The target is a bacterial cyclic nucleotide-binding domain-containing protein.

Target sequence: MSDEFSRLREALKKVDFFYSLSMGYLDELIRALKKRKAAKGEELIKQGEIGDKFYLISTGEVSVYVKKGGFGSPKKVATLGPGDFFGEMALITDLPRAATVIAEEPSEFFVLYKRDFKKILMSNPKIAAIINDVLSKRRASNR

Starting binder: MTEVEELMRELDELFREMRGRGDPELYYYYRSARRKYENGEISDSRAAVILAAVLVRIEALMRQ

The two are predicted to dock like this:
């Protein structure tokens, strides 16, 4: 049980805008995670759609595909396995999904829904402040 | 040449074509990911995912 939280903390810290969160704040995100299973060949996210959830891979394997220019045949750009994540940009933007992600085998995920993430930010201003600081540094470095 | 190197070459060209008309946050995200990849701080898979996402978004901006 404590090993699972430790593993999930390490995975969440790989996300750029979660990196600076304390262990206690990461634990608040972990408590909001939902388990989800996917069958082989199941599409978890589709390029061009508006996303509403972020995935941590617990078991299995997914492939990431992109259609350049929005047309043509999809190209596989990566394979992701346990401890990896995808779909995190949906938490902080309303931009369409930039890639399609497909389960290559039966897989299990921990999912954070955008609505639950927003509730955590609303009820915990210190978490929101840390994340917004990272995001504002992105905008300030445009020179 | 790896997938990451291909993406970086293409992105350098696209950002040059944009000549500052692009999204500053998108450019920062690209440069940050590139730096981390070159310094060995992120995996090839992580870099490829990030750079491919940047590519899709800059191409969408260029079509506007």
């Amino acid at each position: 049980m404590s090993d699972e939280f430790s593993r999930l903390r390490e995975a969440l810290k790989k996300v750029d805008f979660f990196y600076s969160l304390s262990m206690g704040y990461l634990d608040e995100l972990i408590r909001a995670l939902k388990k989800r299973k996917a069958a082989k060949g199941e599409e978890l996210i589709k390029q061009g759609e508006i996303g509403d959830k972020f995935y941590l891979i617990s078991t299995g394997e997914v492939s990431v595909y992109v259609k350049k220019g929005g047309f043509g045949s999809p190209k596989k750009v990566a394979t992701l396995g346990p401890g990896d994540f995808f779909g995190e940009m949906a938490l902080i933007t309303d931009l369409p999904r930039a890639a399609t992600v497909i389960a290559e085998e039966p897989s299990e995920f921990f999912v954070l829904y955008k609505r639950d993430f927003k509730k955590i930010l609303m009820s915990n201003p210190k978490i929101a402040a840390i994340i917004n600081d990272v995001l504002s540094k992105r905008r300030a470095s445009n020179r | 040449m790896t997938e990451v190197e291909e993406l970086m070459r293409e992105l350098d060209e696209l950002f040059r074509e944009m000549r500052g008309r692009g999204d500053p946050e998108l450019y920062y995200y690209y440069r940050s990911a590139r730096r981390k990849y070159e310094n060995g701080e992120i995996s090839d898979s992580r870099a490829a995912v990030i750079l491919a996402a940047v590519l899709v978004r800059i191409e969408a901006l260029m079509r506007q």

Every structure and outcome here is a computer prediction, with nothing measured in the lab.

## Candidate 1: Lys36 and Arg63

Binder Lys36 forms a salt bridge with target Asp16, and binder Arg63 hydrogen-bonds to the target's Gly69 backbone. Does changing lysine 36 to glutamine and arginine 63 to lysine reduce affinity?

Result: Yes, predicted affinity drops, so the starting binder remains the working design. Lys63 keeps the backbone bond, but Gln36 finds no steady partner, making the lost salt bridge the likelier cause.

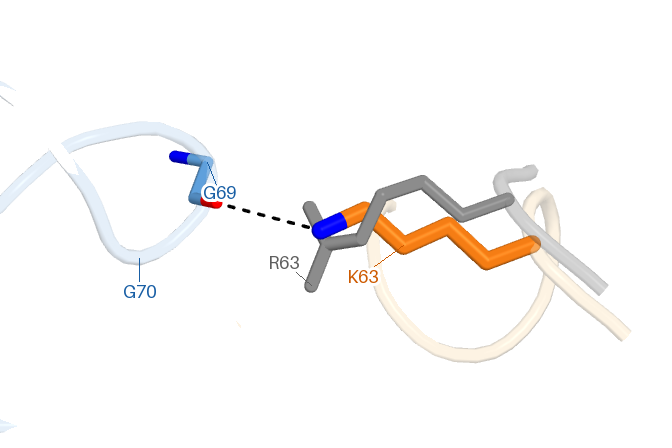
Arginine 63 (gray) to lysine (orange), with target Gly69 and Gly70 (blue). The close-ups each come from a single predicted structure, whose polar contacts are dashed; the text goes by what most predictions agree on, which may be fewer bonds.

## Candidate 2: Tyr28 and Glu59

Binder Tyr28 rests against target Arg138 and Ser141, while binder Glu59 hydrogen-bonds to the target's Gly69 backbone. Does changing tyrosine 28 to arginine and glutamate 59 to aspartate help or hurt?

Result: It hurts predicted binding. Asp59 keeps the bond, while Arg28 shifts to target Asn142, perhaps repelled by the target's nearby arginines.

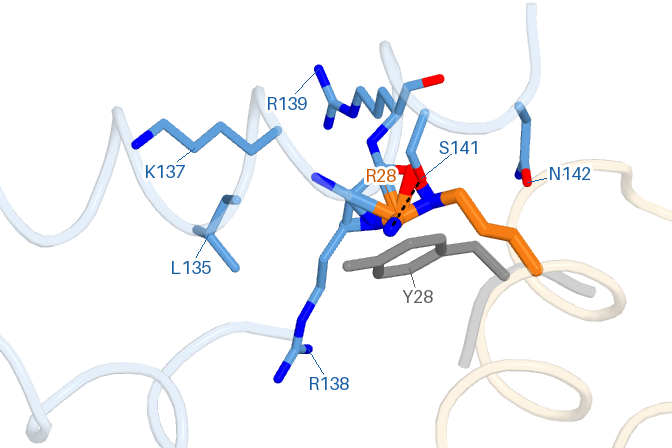
Tyrosine 28 to arginine, with target Arg138, Ser141 and Asn142.

## Candidate 3: Glu10 and Arg57

The binder's Glu10 pairs with target Lys68, and its Arg57 touches target Leu95. Is changing glutamate 10 to arginine and arginine 57 to methionine likely to harm binding?

Result: Yes, severe harm is predicted, with no reliable placement on the target. Turning a salt bridge into a meeting of positive charges may contribute.

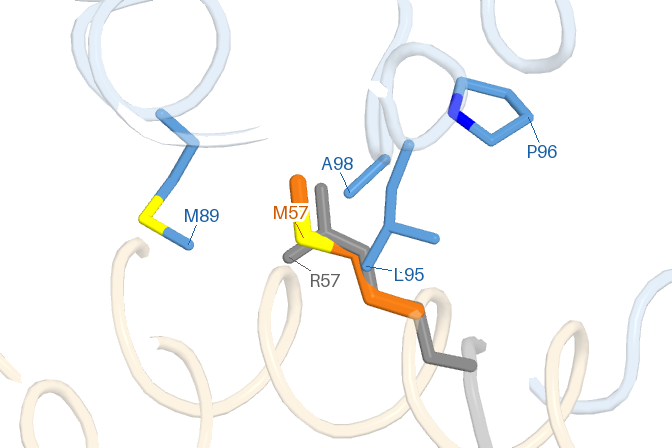
Arginine 57 to methionine, with target Met89, Leu95 and Pro96.

## Candidate 4: Glu6 and Glu25

Binder Glu6 pairs with target Lys75, and binder Glu25 lies against target Arg139. What does changing glutamate 6 to glutamine and glutamate 25 to aspartate do to affinity?

Result: It leaves predicted affinity about the same, and the working design stands. Gln6 loses the salt bridge while Asp25 gains one with target Arg139, plausibly an even trade.

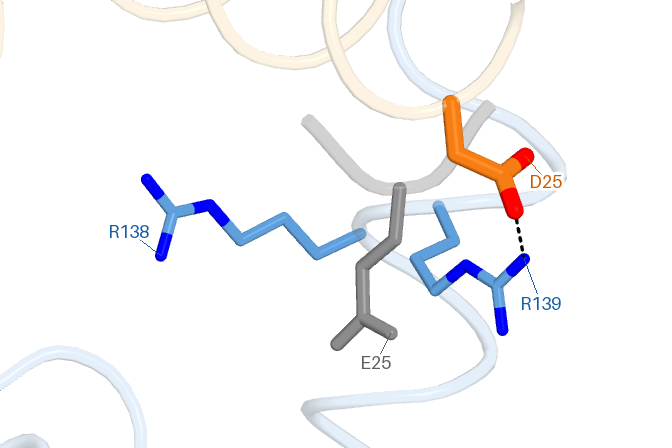
Glutamate 25 to aspartate, with target Arg138 and Arg139.

## Candidate 5: Arg46 and Val49

Binder Arg46 leans on target Phe85 and hydrogen-bonds to its backbone, while binder Val49 meets target Val64. Arginine 46 to valine and valine 49 to isoleucine: keep or toss?

Result: Toss; predicted binding is far worse, and the binder's position becomes uncertain. Valine's side chain cannot make that hydrogen bond, and isoleucine may crowd its neighbours.

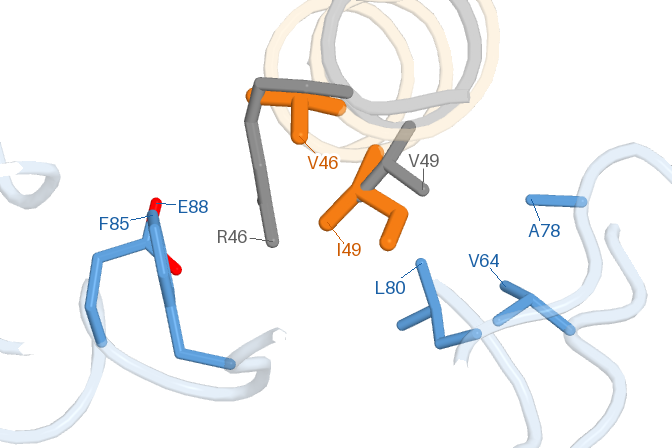
Arginine 46 to valine and valine 49 to isoleucine, with target Val64 and Phe85.

## Candidate 6: Tyr29 and Arg46

Binder Tyr29 touches target Arg138, and binder Arg46 holds target Phe85. Does changing tyrosine 29 to glutamine and arginine 46 to glutamine reduce affinity?

Result: No, predicted affinity rises sharply, and this becomes the working design. Gln46 preserves the Phe85 contacts without a charge, and Gln29 meets target Met89. Elsewhere, the binder gains contacts with target Lys14 and Val66, but loses its Glu6 salt bridge and its Arg57 contact with target Leu95. It may sit better overall, though neither change can claim the credit alone.

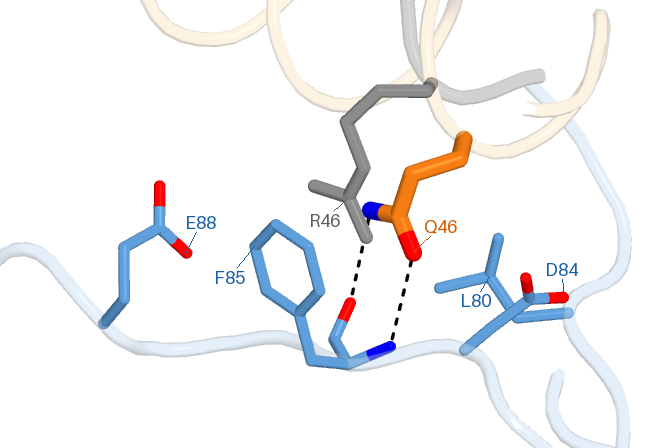
Arginine 46 to glutamine, with target Asp84, Phe85 and Glu88.

## Candidate 7: Ala53 and Val56

On the binder's third helix, Ala53 grazes target Ala98, and Val56 nestles against target Val66 and Ala98. Does changing alanine 53 to phenylalanine and valine 56 to histidine help or hurt?

Result: It hurts predicted binding badly, leaving no dependable model of the complex. There is probably too little room for the rings.

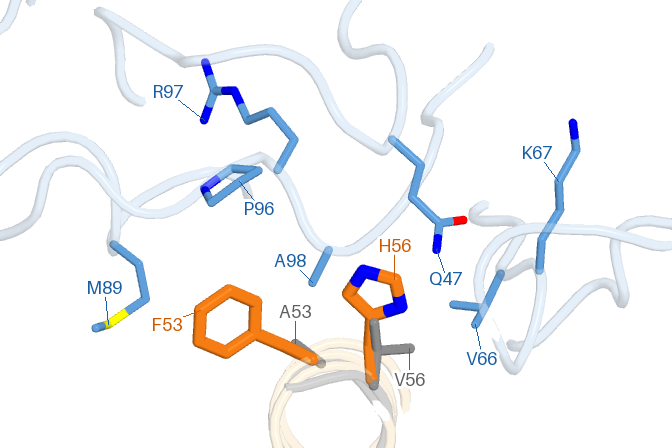
Alanine 53 to phenylalanine and valine 56 to histidine, overlaid on the earlier pose with target Val66 and Ala98.

## Candidate 8: Ala48 and Val56

Binder Ala48 brushes target Val77 and Ala78, while binder Val56 contacts target Val66 and Ala98. Is changing alanine 48 to phenylalanine and valine 56 to tyrosine likely to be harmful?

Result: Yes, binding is expected to suffer greatly. No convincing arrangement emerges, perhaps because the bulk holds the helix off the target's strands.

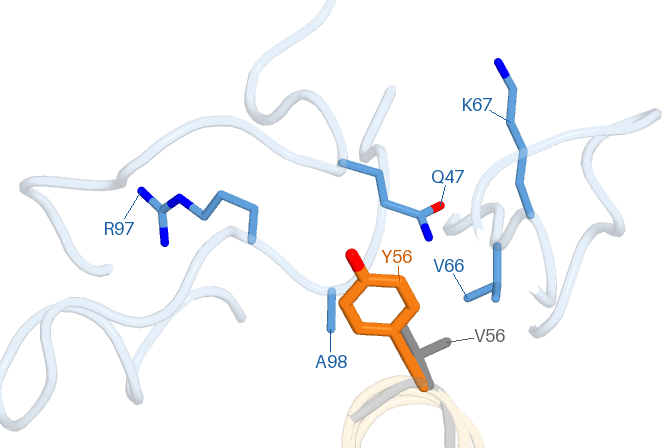
Valine 56 to tyrosine, overlaid on the earlier pose with target Gln47, Val66 and Ala98.

## Candidate 9: Val56 and Glu59

Binder Val56 sits against target Val66 and Ala98, and binder Glu59 now only skims target Lys68 and Gly69. What does changing valine 56 to tyrosine and glutamate 59 to leucine do to affinity?

Result: It greatly reduces predicted affinity. Tyr56 reaches target Gln47, Gly69, Gly70 and Ala98 but leaves Val66, and binder Leu59 settles against target Lys68 and Gly69. Added loop contacts seem a poor substitute for valine's compact fit.

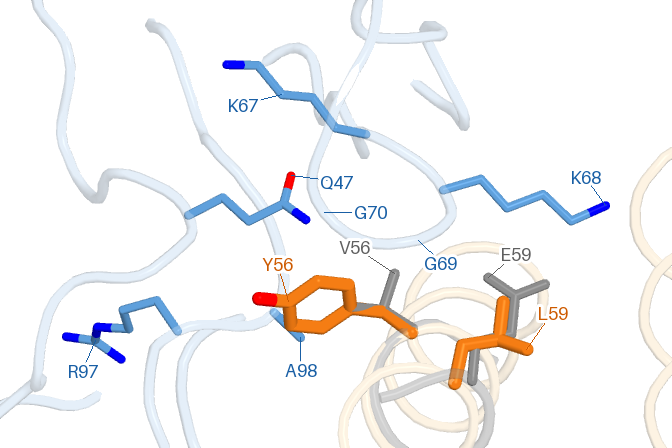
Valine 56 to tyrosine and glutamate 59 to leucine, with target Gln47, Lys68 and Gly69.

## Candidate 10: Gln46 and Ala52

Binder Gln46 bonds to the target's Phe85 backbone, and binder Ala52 touches target Val77. Glutamine 46 to leucine and alanine 52 to leucine: keep or toss?

Result: Toss; modelled binding is much worse, with no trustworthy placement. Leucine cannot supply the side-chain hydrogen bond at 46 and may be too large at 52.

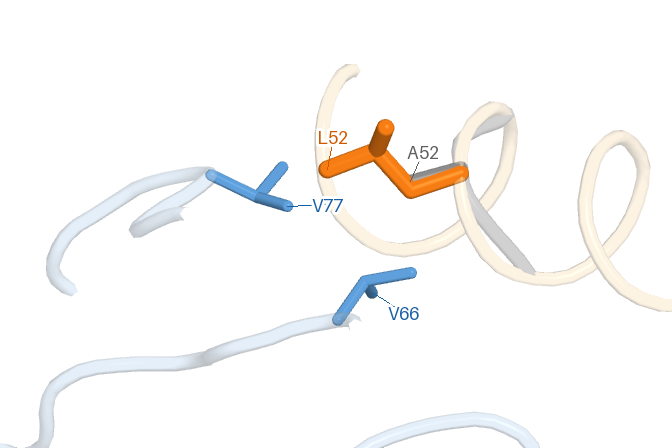
Alanine 52 to leucine, overlaid on the earlier pose with target Val66 and Val77.

## Candidate 11: Glu25, Ser32 and Lys36

Along the binder's second helix, Glu25 pairs with target Arg138 and Arg139, Ser32 grazes target Asp16, and Lys36 bonds to the target's Lys14 backbone. Does changing glutamate 25 to methionine, serine 32 to arginine and lysine 36 to arginine reduce affinity?

Result: No, predicted affinity rises, and all three enter the working design. Met25 lies against target Met89 and Thr93. Arg32 forms a salt bridge with target Asp16 and bonds to the Val134 backbone, while binder Arg36 bonds to the backbone of target Lys13 and Lys14. Both nonpolar packing and arginine's long reach may help.

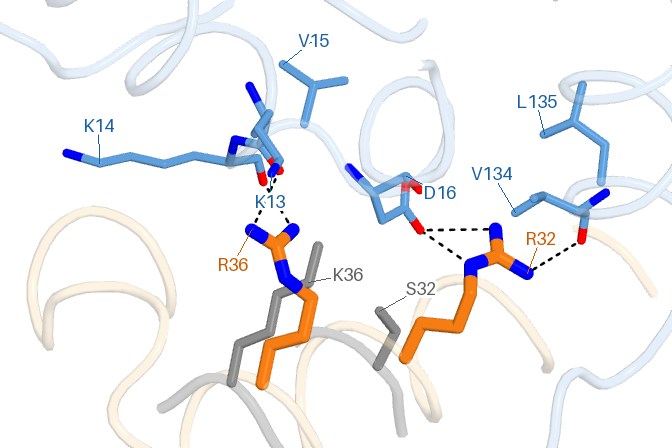
Serine 32 to arginine and lysine 36 to arginine, with target Lys13, Lys14, Asp16 and Val134.

## Candidate 12: Glu10, Met25 and Ala52

The binder's Glu10 pairs with target Lys68, its Met25 meets target Met89 and Thr93, and its Ala52 touches target Val77. Does changing glutamate 10 to threonine, methionine 25 to leucine and alanine 52 to arginine help or hurt?

Result: It hurts computed binding severely, and the complex is uncertain. Forcing a large, charged residue against valine is one suspect, and removing the salt bridge is another.

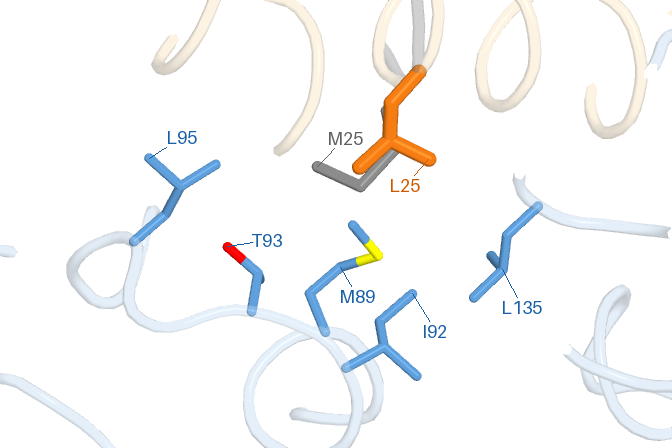
Methionine 25 to leucine, overlaid on the earlier pose with target Met89 and Thr93.

## Candidate 13: Met25, Val56 and Arg57

Together, binder Met25, Val56 and Arg57 cover target Val66, Met89, Thr93, Leu95 and Ala98, with the arginine also bonding to the target's Pro96 backbone. Is changing methionine 25 to tyrosine, valine 56 to leucine and arginine 57 to isoleucine likely to be harmful?

Result: Yes, predicted binding falls steeply, without a credible docked position. Isoleucine cannot replace that hydrogen bond, and extra bulk at 25 or 56 may fit poorly.

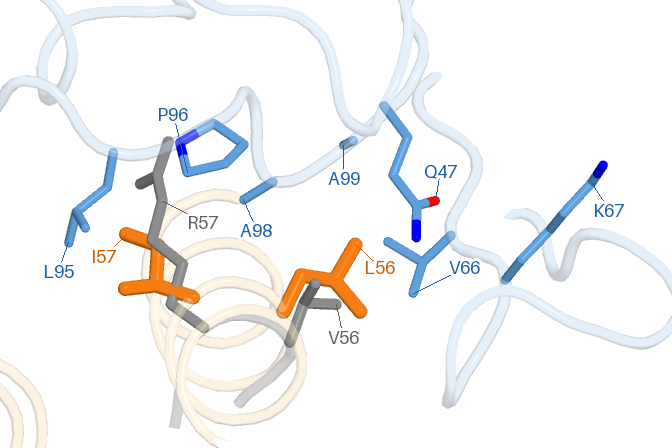
Valine 56 to leucine and arginine 57 to isoleucine, with target Val66, Pro96 and Ala98.

## Candidate 14: Glu3, Tyr28 and Arg57

The binder's Glu3 pairs with target Lys75, its Tyr28 touches target Arg138, and its Arg57 holds the target's Pro96 loop. What does changing glutamate 3 to tyrosine, tyrosine 28 to methionine and arginine 57 to histidine do to affinity?

Result: Predicted affinity hardly moves, so the working design stays. Tyr3 meets target Val77, and Met28 brushes target Lys137. His57 preserves arginine's packing and backbone bond, which may explain why it is tolerated.

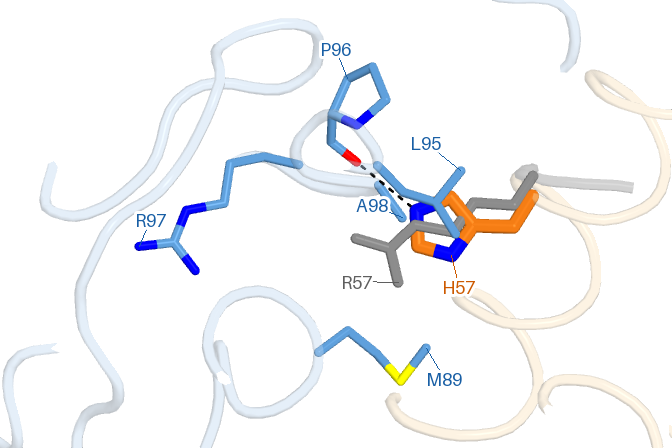
Arginine 57 to histidine, with target Met89, Leu95, Pro96 and Ala98.

## Candidate 15: Gly20 and Gln29

Binder Gly20, in a loop, has no lasting target contact, while binder Gln29 touches target Met89. Glycine 20 to aspartate and glutamine 29 to tyrosine: keep or toss?

Result: Either; predicted binding is about the same, and neither is carried forward. Asp20 finds no partner. Tyr29 adds contact with target Asp16 and a hydrogen bond to target Glu88, so the contacts don't explain the flat outcome.

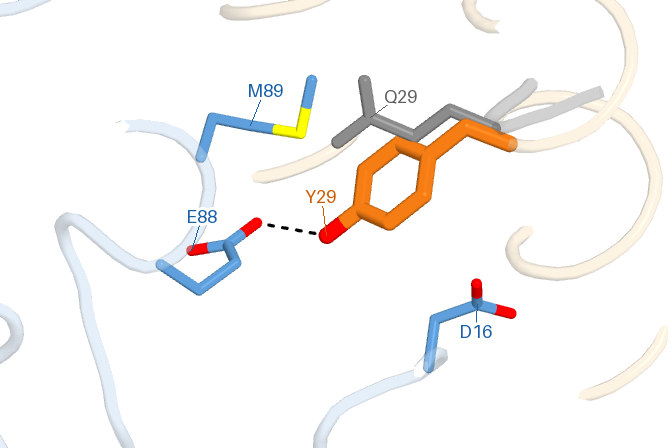
Glutamine 29 to tyrosine, with target Asp16, Glu88 and Met89.

## Candidate 16: Gln29 and Leu61

Binder Gln29 rests on target Met89, and binder Leu61 has no regular partner on the target. Does changing glutamine 29 to tyrosine and leucine 61 to glutamine reduce affinity?

Result: No, predicted affinity rises, and both changes are kept. Tyr29 fits against target Asp16, Phe17, Glu88 and Met89, hydrogen-bonding to Glu88. Binder Gln61 only grazes target Leu95, which binder Leu26 now contacts. The ring may fill this site better, but candidate 15 also has it without a gain, so the accompanying change seems to matter.

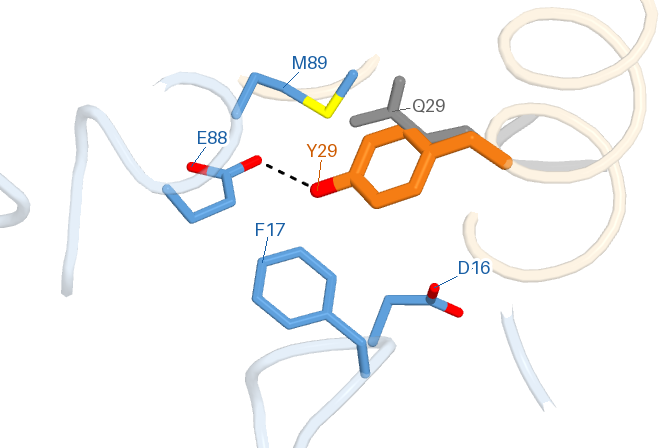
Glutamine 29 to tyrosine, with target Asp16, Phe17, Glu88 and Met89.

## What this target wants

Candidate 16 is the best overall, with a confidently modelled interface and far better predicted binding than the start.

Final binder: MTEVEELMRELDELFREMRGRGDPMLYYYYRRARRRYENGEISDSQAAVILAAVLVRIEAQMRQ

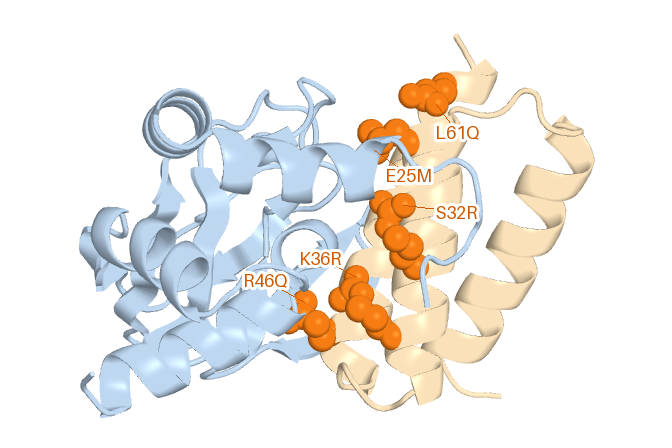
The final complex, with the target pale blue, the binder pale orange and side chains that differ from the start as orange spheres.

On the binder's third helix, the predictions favor compact, nonpolar Val49, Ala52 and Val56 against target Val64, Val77 and Val66. Flanking them, they favor side chains that hydrogen-bond to the target's backbone: glutamine at 46, and arginine or histidine at 57.

On the second helix, they favor Met25 and Tyr29 around target Met89, Arg32 pairing with target Asp16, and Arg36 reaching the target's Lys14 backbone. On the first, acidic Glu10 complements target Lys68.

Because the changes come in groups, individual roles remain inferences. Still, the predictions consistently disfavor candidates that enlarge binder position 52 or 56, put nonpolar side chains at 46 or 57, or give up Glu10.